# Side-chain swaps in a minibinder against a DUF695 protein

The target was a DUF695 domain-containing protein from Gammaproteobacteria, and the sequence used may be just one domain of it.

Target: MTTTPEADIHFTATGEEDGKTLLFRSLRKIPEGSNPADYPYLVTIFWPYVAVDDGGMPDADTNEDQIEFEEAISHLDSKGTGHLMLVVTGNGSKEWNWYVADVNSWMEQLNTALSERAEFPIEIENCQQPDWSLYHDFISGVEGINQPIS

The binder began as a 64-residue miniprotein.

Starting design: LDENMTIYLEIEPARPDDPGFPWWDVIAYVEVDGKEYELELFVLNPDVEYVREIVRYVIRQRQR

The predicted pose of the binder on its target:
């Protein structure tokens, strides 16, 4: 179990899509001691919601439910299982992007974590992405303001 | 054109013998602008039109 302070490894950023703000939460770097090749599956959890007019953000009740969901599955963020690397909120959807070691095992643990709770309105997509390109492309976009990564 | 998407769906229970695992496994074959995608999703709601909306959303994200 890791209790690493979130301020040391997490950051937030903003972007724009179709004139609406996107909020990003991500890690500054790959978790210490982890190799992306050991987590070759990208699992994206989508939570569509009814956005506040023109803002594209969830209302307070939806946000509280999303926090409860995150907390319920936060223990899956561990060495050997998976890493939550990028969270995107805006334009009527919230997305949690996980890199996991094994999709079936991760889904079993996810289902167990959620089994005694009210059903959350999530959909899950998975694909192979051993190069972690979604995460790296996001980081390159953020760091393009400061120092581009070759 | 982004709206010119062909989507084929295969939807089945992910674990048909396990009622404690209510997820449906979706394989989506998508063609748009000469590019082909194959997606795998897990969904709790297997409604075809709903799943098509999710697939369109996922493809839009990959085209950005």
């Amino acid at each position: 179990m890791t209790t690493t302070p979130e301020a040391d490894i997490h950051f937030t950023a903003t972007g724009e899509e179709d004139g609406k703000t996107l909020l990003f939460r991500s890690l500054r770097k790959i978790p210490e001691g982890s190799n992306p090749a050991d987590y070759p599956y990208l699992v994206t959890i989508f939570w569509p919601y009814v956005a506040v007019d023109d803002g594209g953000m969830p209302d307070a009740d939806t946000n509280e439910d999303q926090i409860e969901f995150e907390e319920a599955i936060s223990h899956l963020d561990s060495k050997g299982t998976g890493h939550l690397m990028l969270v995107v909120t805006g334009n009527g959807s919230k997305e949690w992007n996980w890199y996991v070691a094994d999709v079936n095992s991760w889904m079993e643990q996810l289902n167990t974590a959620l089994s005694e709770r009210a059903e959350f309105p999530i959909e899950i997509e998975n694909c192979q992405q051993p190069d972690w390109s979604l995460y790296h492309d996001f980081i390159s976009g953020v760091e393009g303001i400061n120092q581009p990564i070759s | 054109l982004d709206e010119n998407m062909t989507i084929y769906l295969e939807i089945e229970p992910a674990r048909p013998d396990d009622p404690g695992f209510p997820w449906w496994d979706v394989i989506a074959y998508v063609e748009v602008d000469g590019k082909e995608y194959e997606l795998e999703l897990f969904v709790l709601n297997p409604d075809v039109e709903y799943v098509r909306e999710i697939v369109r959303y996922v493809i839009r994200q990959r085209q950005r």

The site on the target ran from a helix bearing Met107, Glu108 and Asn111, across a strand spanning Glu123 to Asn126, to neighbouring strands carrying Phe46, Glu95 and Glu17. The binder met the target helix with a loop, paired its third strand with the target strand, and laid its own helix over the rest.

All structures and binding outcomes here are computer predictions, not measurements. In each round, a script made one swap in the current lead, the best design up to that point.

## Round 1: R15E

R15E pushed predicted binding sharply downward. Arg15, in the binder's loop, had formed a salt bridge with the target's Glu108. With glutamate there, no reliable bound arrangement emerged, plausibly because an attraction had become a repulsion between like charges.

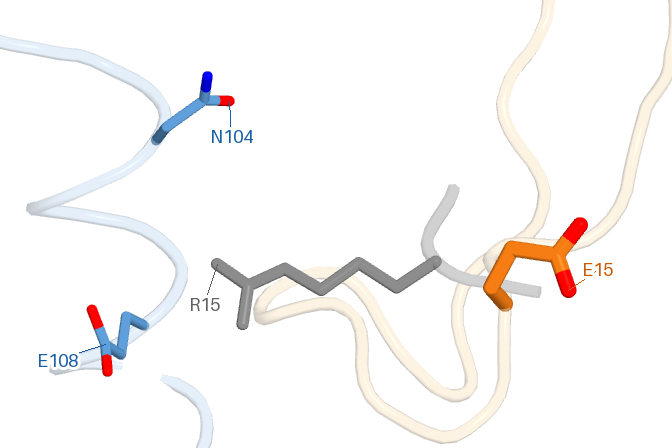
R15E beside target Asn104 and Glu108, with the old side chain gray, the new one orange and target residues blue. Dashes in these pictures mark polar contacts in a single prediction; the text goes by what most predictions agree on, which may be fewer bonds.

## Round 2: E40N

Predicted affinity after E40N stood above that of the starting design. This position on the binder's third strand kept its backbone pairing with target Asn126, though it lost its packing and another hydrogen bond there. Elsewhere, binder Arg15 gained a hydrogen bond to the backbone of target Asn104, and binder Trp23 settled against target Asn111. A shorter side chain may have suited the strand pairing better. E40N was carried forward.

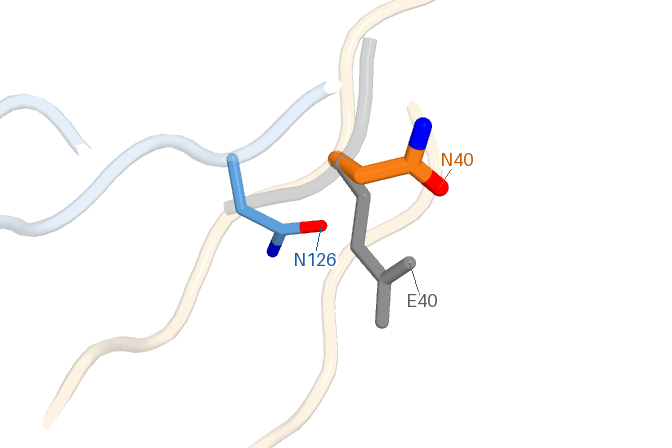
E40N next to target Asn126.

## Round 3: R15Y

The R15Y mutant showed greatly diminished binding in the model. The binder's arginine had engaged both Glu108 and the Asn104 backbone on the target helix, whereas tyrosine only grazed Asn104 and Met107. A large polar ring was apparently no substitute for a flexible, positively charged arm.

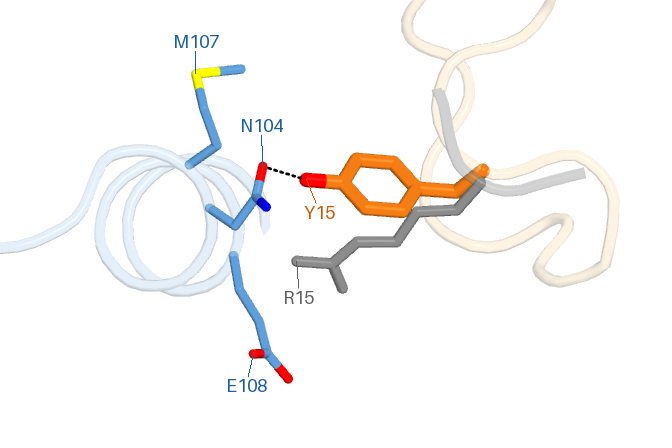
R15Y with target Asn104, Met107 and Glu108.

## Round 4: N40S

N40S left predicted binding essentially where it was. Serine made the same backbone pairing with target Asn126, which suggests that the asparagine's amide was dispensable. The current lead kept Asn40.

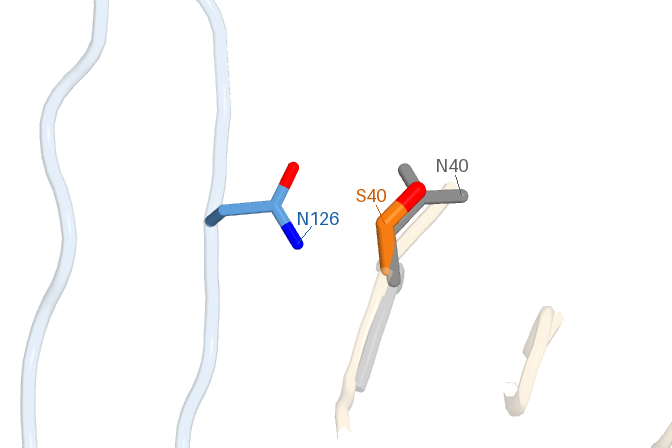
N40S next to target Asn126.

## Round 5: L41K

With L41K, computed affinity fell far below that of the current lead. Leu41, on the binder's pairing strand, had rested against target Glu125. Lysine kept that contact and added a salt bridge to target Glu123, while binder Arg15 and Tyr57 lost hydrogen bonds. Perhaps the new bridge could not repay the cost of stripping water from a charge tucked into the interface.

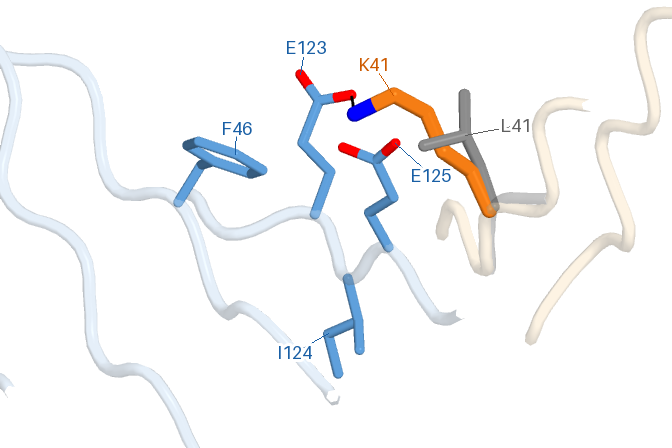
L41K among target Phe46, Glu123, Ile124 and Glu125.

## Round 6: L41W

The L41W mutant had its predicted binding preserved. Tryptophan spread beyond target Glu125 to reach Phe46, Glu123 and Ile124. As with lysine, binder Tyr57 lost contacts with target Phe46 and Ser93, so those losses alone were unlikely to explain the lysine result. The position seemed to favor hydrophobic character, with no reward for extra bulk, and Leu41 stayed.

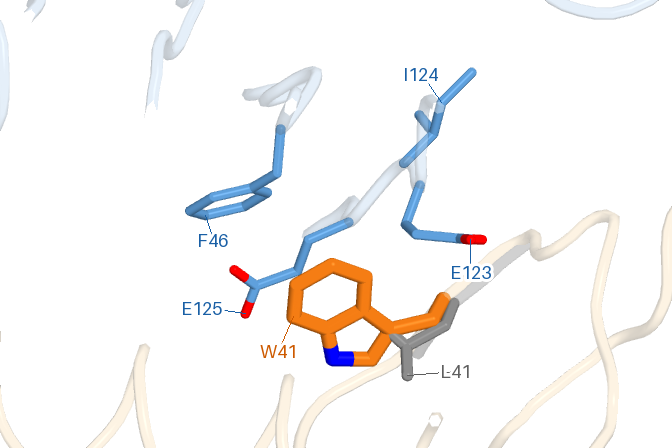
L41W among target Phe46, Glu123, Ile124 and Glu125.

## Round 7: F21I

F21I drove modelled binding steeply down. Phe21, in the binder's loop, had lain against Met107 and Asn111 of the target helix. Isoleucine touched target Leu114 instead, and binder Gly20 lost its backbone hydrogen bond to Asn111. The branched side chain probably could not hold the loop in place as the flat ring had.

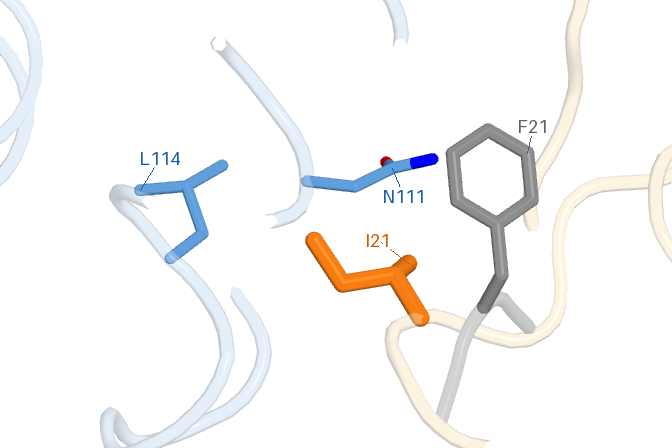
F21I near target Asn111 and Leu114, with the old binder laid onto the new pose.

## Round 8: R15N

Affinity after R15N was predicted to be lower than the current lead's. Asparagine, short and neutral, made no lasting contact with the target, giving up the links to Glu108 and Asn104. Binder Gly20 and Trp23 also lost their hydrogen bonds to target Asn111, suggesting that the arginine had helped to steady the whole loop.

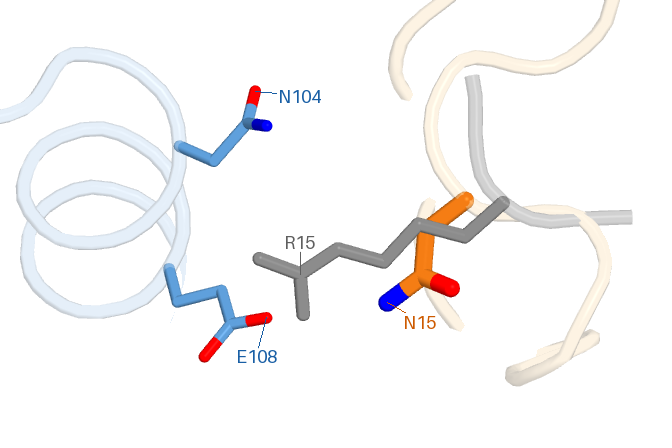
R15N with target Asn104 and Glu108.

## Round 9: R62Y

In the R62Y mutant, predicted binding was severely diminished. Arg62, near the end of the binder's helix, had made a salt bridge with target Glu125, which tyrosine could not do. The model found no dependable pose, so the lost charge pair was a likely cause, though a poor fit for the ring was also possible.

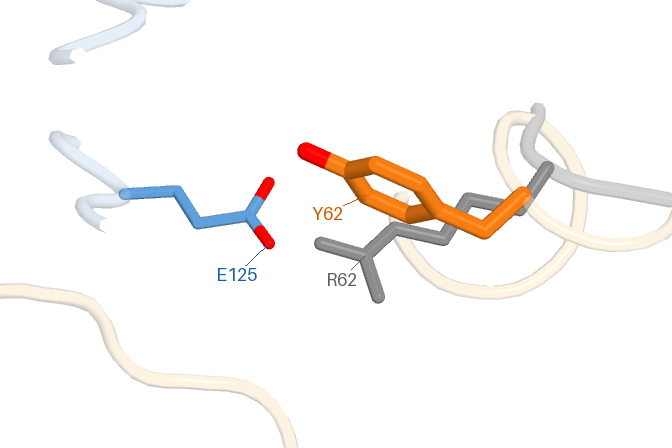
R62Y beside target Glu125, with the variant laid onto the earlier design's pose.

## Round 10: I54V

I54V nudged the binder's helix into new contacts and pushed predicted binding upward. Valine sat against target Glu123 just as isoleucine had, but farther along, binder Tyr57 now reached target Pro48 and binder Gln61 reached target Phe46. Trimming one carbon may have let the helix seat more snugly. I54V joined E40N in the current lead.

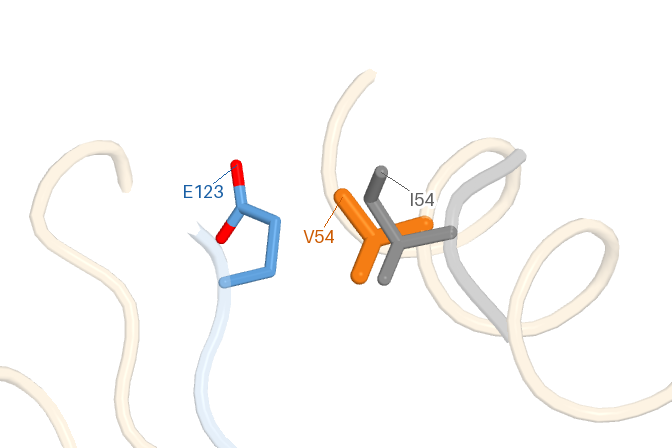
I54V against target Glu123.

## Round 11: L39R

Computed affinity after L39R stood level with that of the current lead. Leu39, on the binder's third strand, had only brushed target Glu125, whereas arginine formed a salt bridge with it. That glutamate already had a partner in binder Arg62, which may be why another added little. The swap was not kept.

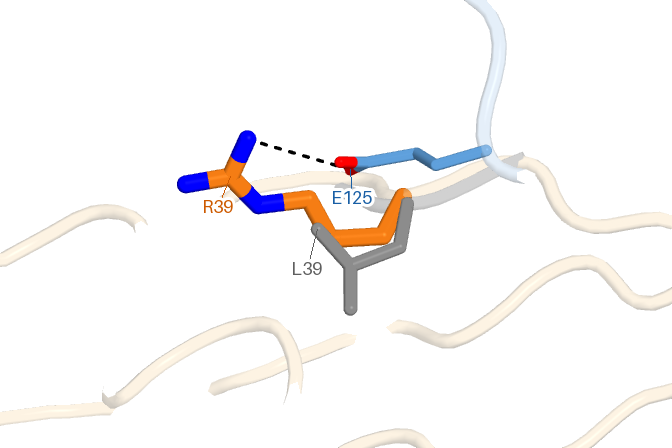
L39R beside target Glu125.

## Round 12: Y57F

The Y57F mutant retained its predicted binding. Removing the hydroxyl from this residue on the binder's helix cost a hydrogen bond to target Ser93, but the ring still lay against target Phe46, Pro48 and Ser93. The ring evidently mattered more than the hydroxyl. The current lead kept Tyr57.

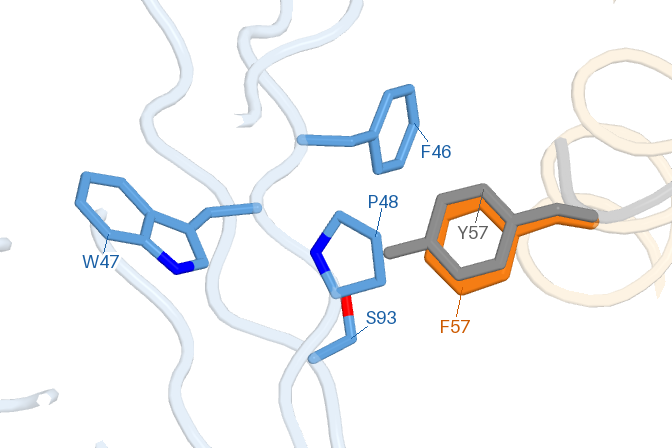
Y57F with target Phe46, Trp47, Pro48 and Ser93.

## Round 13: V54G

V54G sent predicted binding a long way down. The binder's valine had packed against target Glu123, and with glycine no convincing complex was obtained. Glycine offers no side chain to pack and tends to destabilize helices, and either could have been responsible. Trimming this position had its limit.

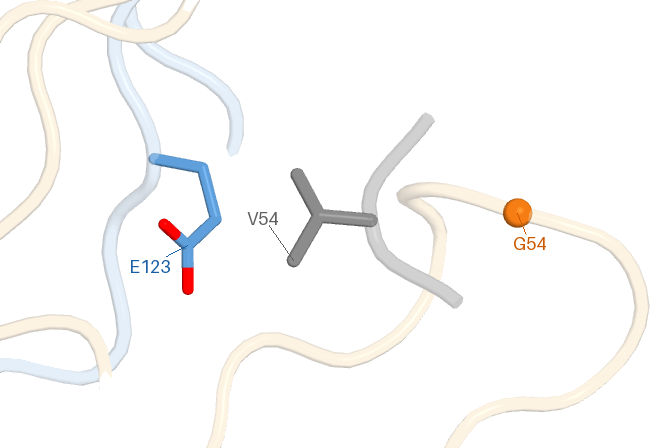
V54G at target Glu123, with the variant laid onto the earlier design's pose.

## Round 14: Q61A

After Q61A, modelled affinity rose above that of the current lead. Alanine kept the glutamine's contact with target Phe46. Binder Val43 and Val58 gained packing on target Glu123 and Glu125, respectively, and the backbone of binder Leu44 formed a hydrogen bond with Glu123, although some packing was lost elsewhere. A small, helix-friendly methyl group probably suited the aromatic surface better than a long polar side chain. Q61A was carried forward with E40N/I54V.

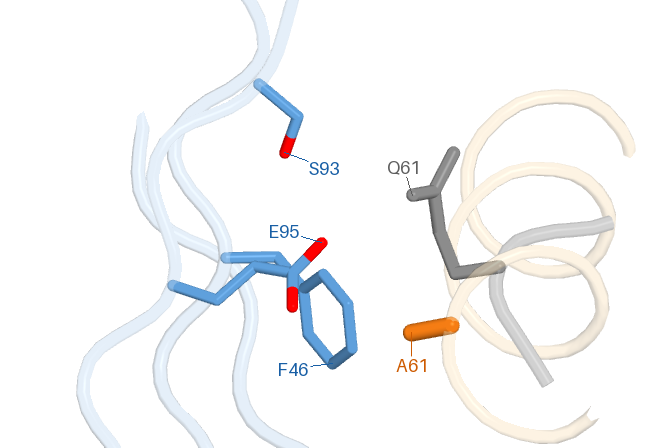
Q61A with target Phe46, Ser93 and Glu95.

## Round 15: N40D

The N40D mutant had its modelled binding preserved. Aspartate made the same backbone hydrogen bonds to target Asn126 as asparagine. Since a negative charge was tolerated here, the original glutamate's drawback was more likely its length than its charge. Asn40 remained.

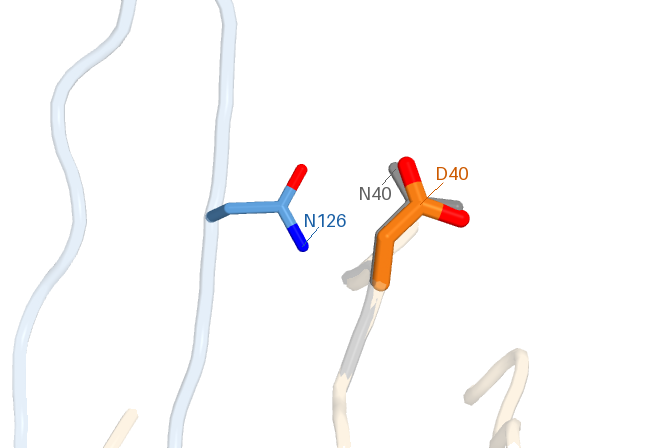
N40D next to target Asn126.

## Round 16: F21Y

F21Y lowered predicted binding. The binder's ring left target Met107 and Asn111 for Leu114 and Glu119. Binder Gly20 lost its hydrogen bond to Asn111, and binder Arg15 lost its salt bridge to target Glu108. Isoleucine had also drifted toward Leu114, so this spot seemed to need phenylalanine's particular fit, which even an added hydroxyl disturbed.

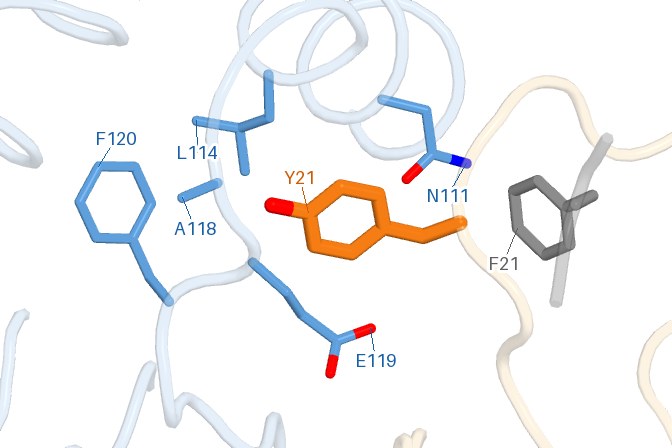
F21Y near target Asn111, Leu114, Ala118, Glu119 and Phe120, with the old binder laid onto the new pose.

## Round 17: F42W

Predicted affinity with F42W roughly matched that of the current lead. On the binder's pairing strand, tryptophan kept the backbone bond to target Ile124 and the packing on Val103 and Met107, and its ring also touched Ile124 and Asn126. Binder Trp23 lost contact with target Leu110, perhaps offsetting the gain. Phe42 stayed.

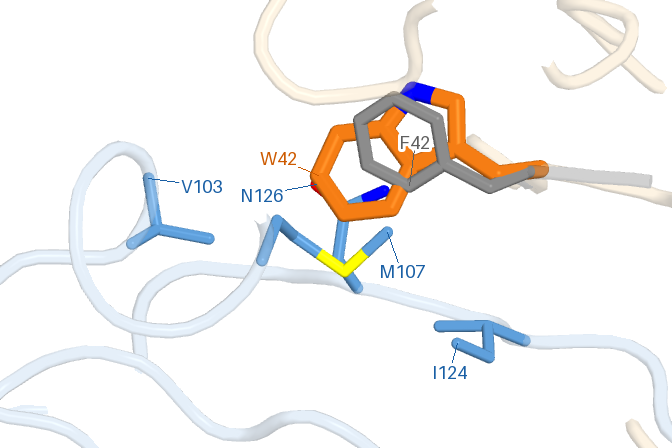
F42W among target Val103, Met107, Ile124 and Asn126.

## Round 18: V43A

The V43A mutant bound about as well in the model. Alanine on the binder's strand scarcely reached target Glu123, where valine had packed. Binder Leu44 and Tyr50 lost their hydrogen bonds to that glutamate, while the backbone of binder Asn45 gained one. These contacts appeared able to rearrange at little cost. The current lead kept Val43.

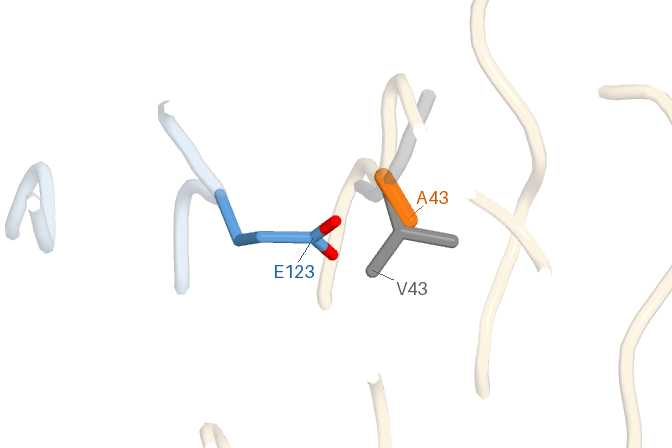
V43A beside target Glu123.

## Round 19: R64K

R64K pushed predicted binding downward. Arg64, the binder's C-terminal residue, had formed salt bridges with target Glu17 and Glu95 while resting on Leu22. Lysine engaged only Glu17. The charge was unchanged, so arginine's longer reach and broad guanidinium group probably made the difference. The swap was dropped.

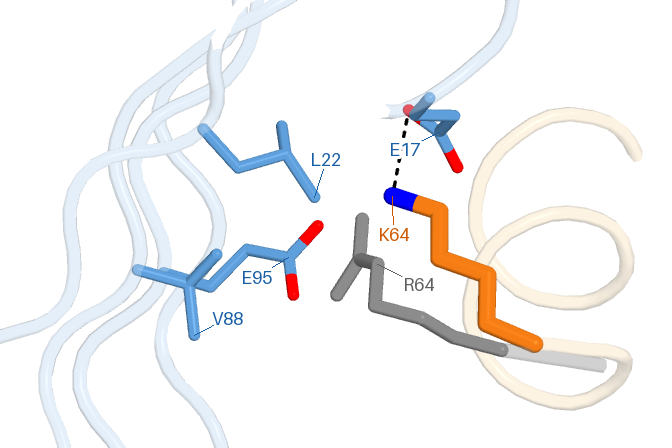
R64K with target Glu17, Leu22, Val88 and Glu95.

## The final design

The best design was E40N/I54V/Q61A, with a confidently modelled interface and predicted binding far above that of the start. Each retained swap made a side chain smaller.

Final design: LDENMTIYLEIEPARPDDPGFPWWDVIAYVEVDGKEYELNLFVLNPDVEYVREVVRYVIRARQR

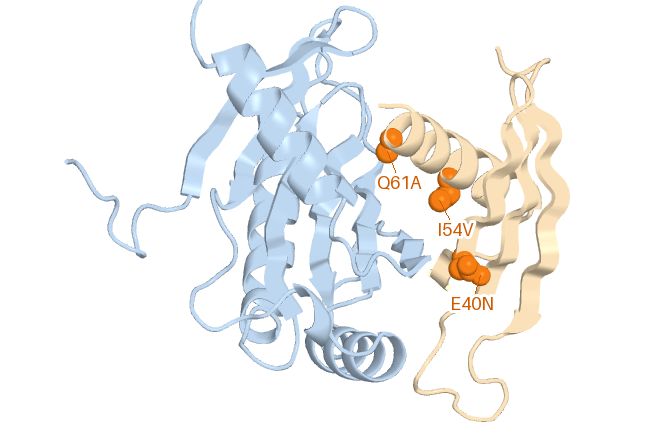
The whole final complex, with the target pale blue, the binder pale orange and the side chains that differ from the start as orange spheres.

## What this target wants

The predictions favored arginines that meet the target's glutamates: binder Arg15 with Glu108, Arg62 with Glu125, and Arg64 with Glu17 and Glu95. Every replacement tried at these positions did worse, even lysine at 64. New salt bridges were no shortcut, since arginine at binder position 39 brought no gain and lysine at 41 was strongly disfavored.

Against the target helix around Met107, the model favored phenylalanine at binder position 21 over isoleucine or tyrosine, and accepted either phenylalanine or tryptophan at 42. Binder Trp23 also packed here, but was never varied.

Along the target strand from Glu123 to Asn126, the favored binder kept its backbone pairing, with a short side chain at 40 (asparagine, serine or aspartate) and a hydrophobic one at 41. Position 43 took valine or alanine.

On the binder's helix, the predictions favored compact nonpolar residues, valine at 54 and alanine at 61, with tyrosine or phenylalanine serving equally at 57. They argued against trimming position 54 all the way to glycine.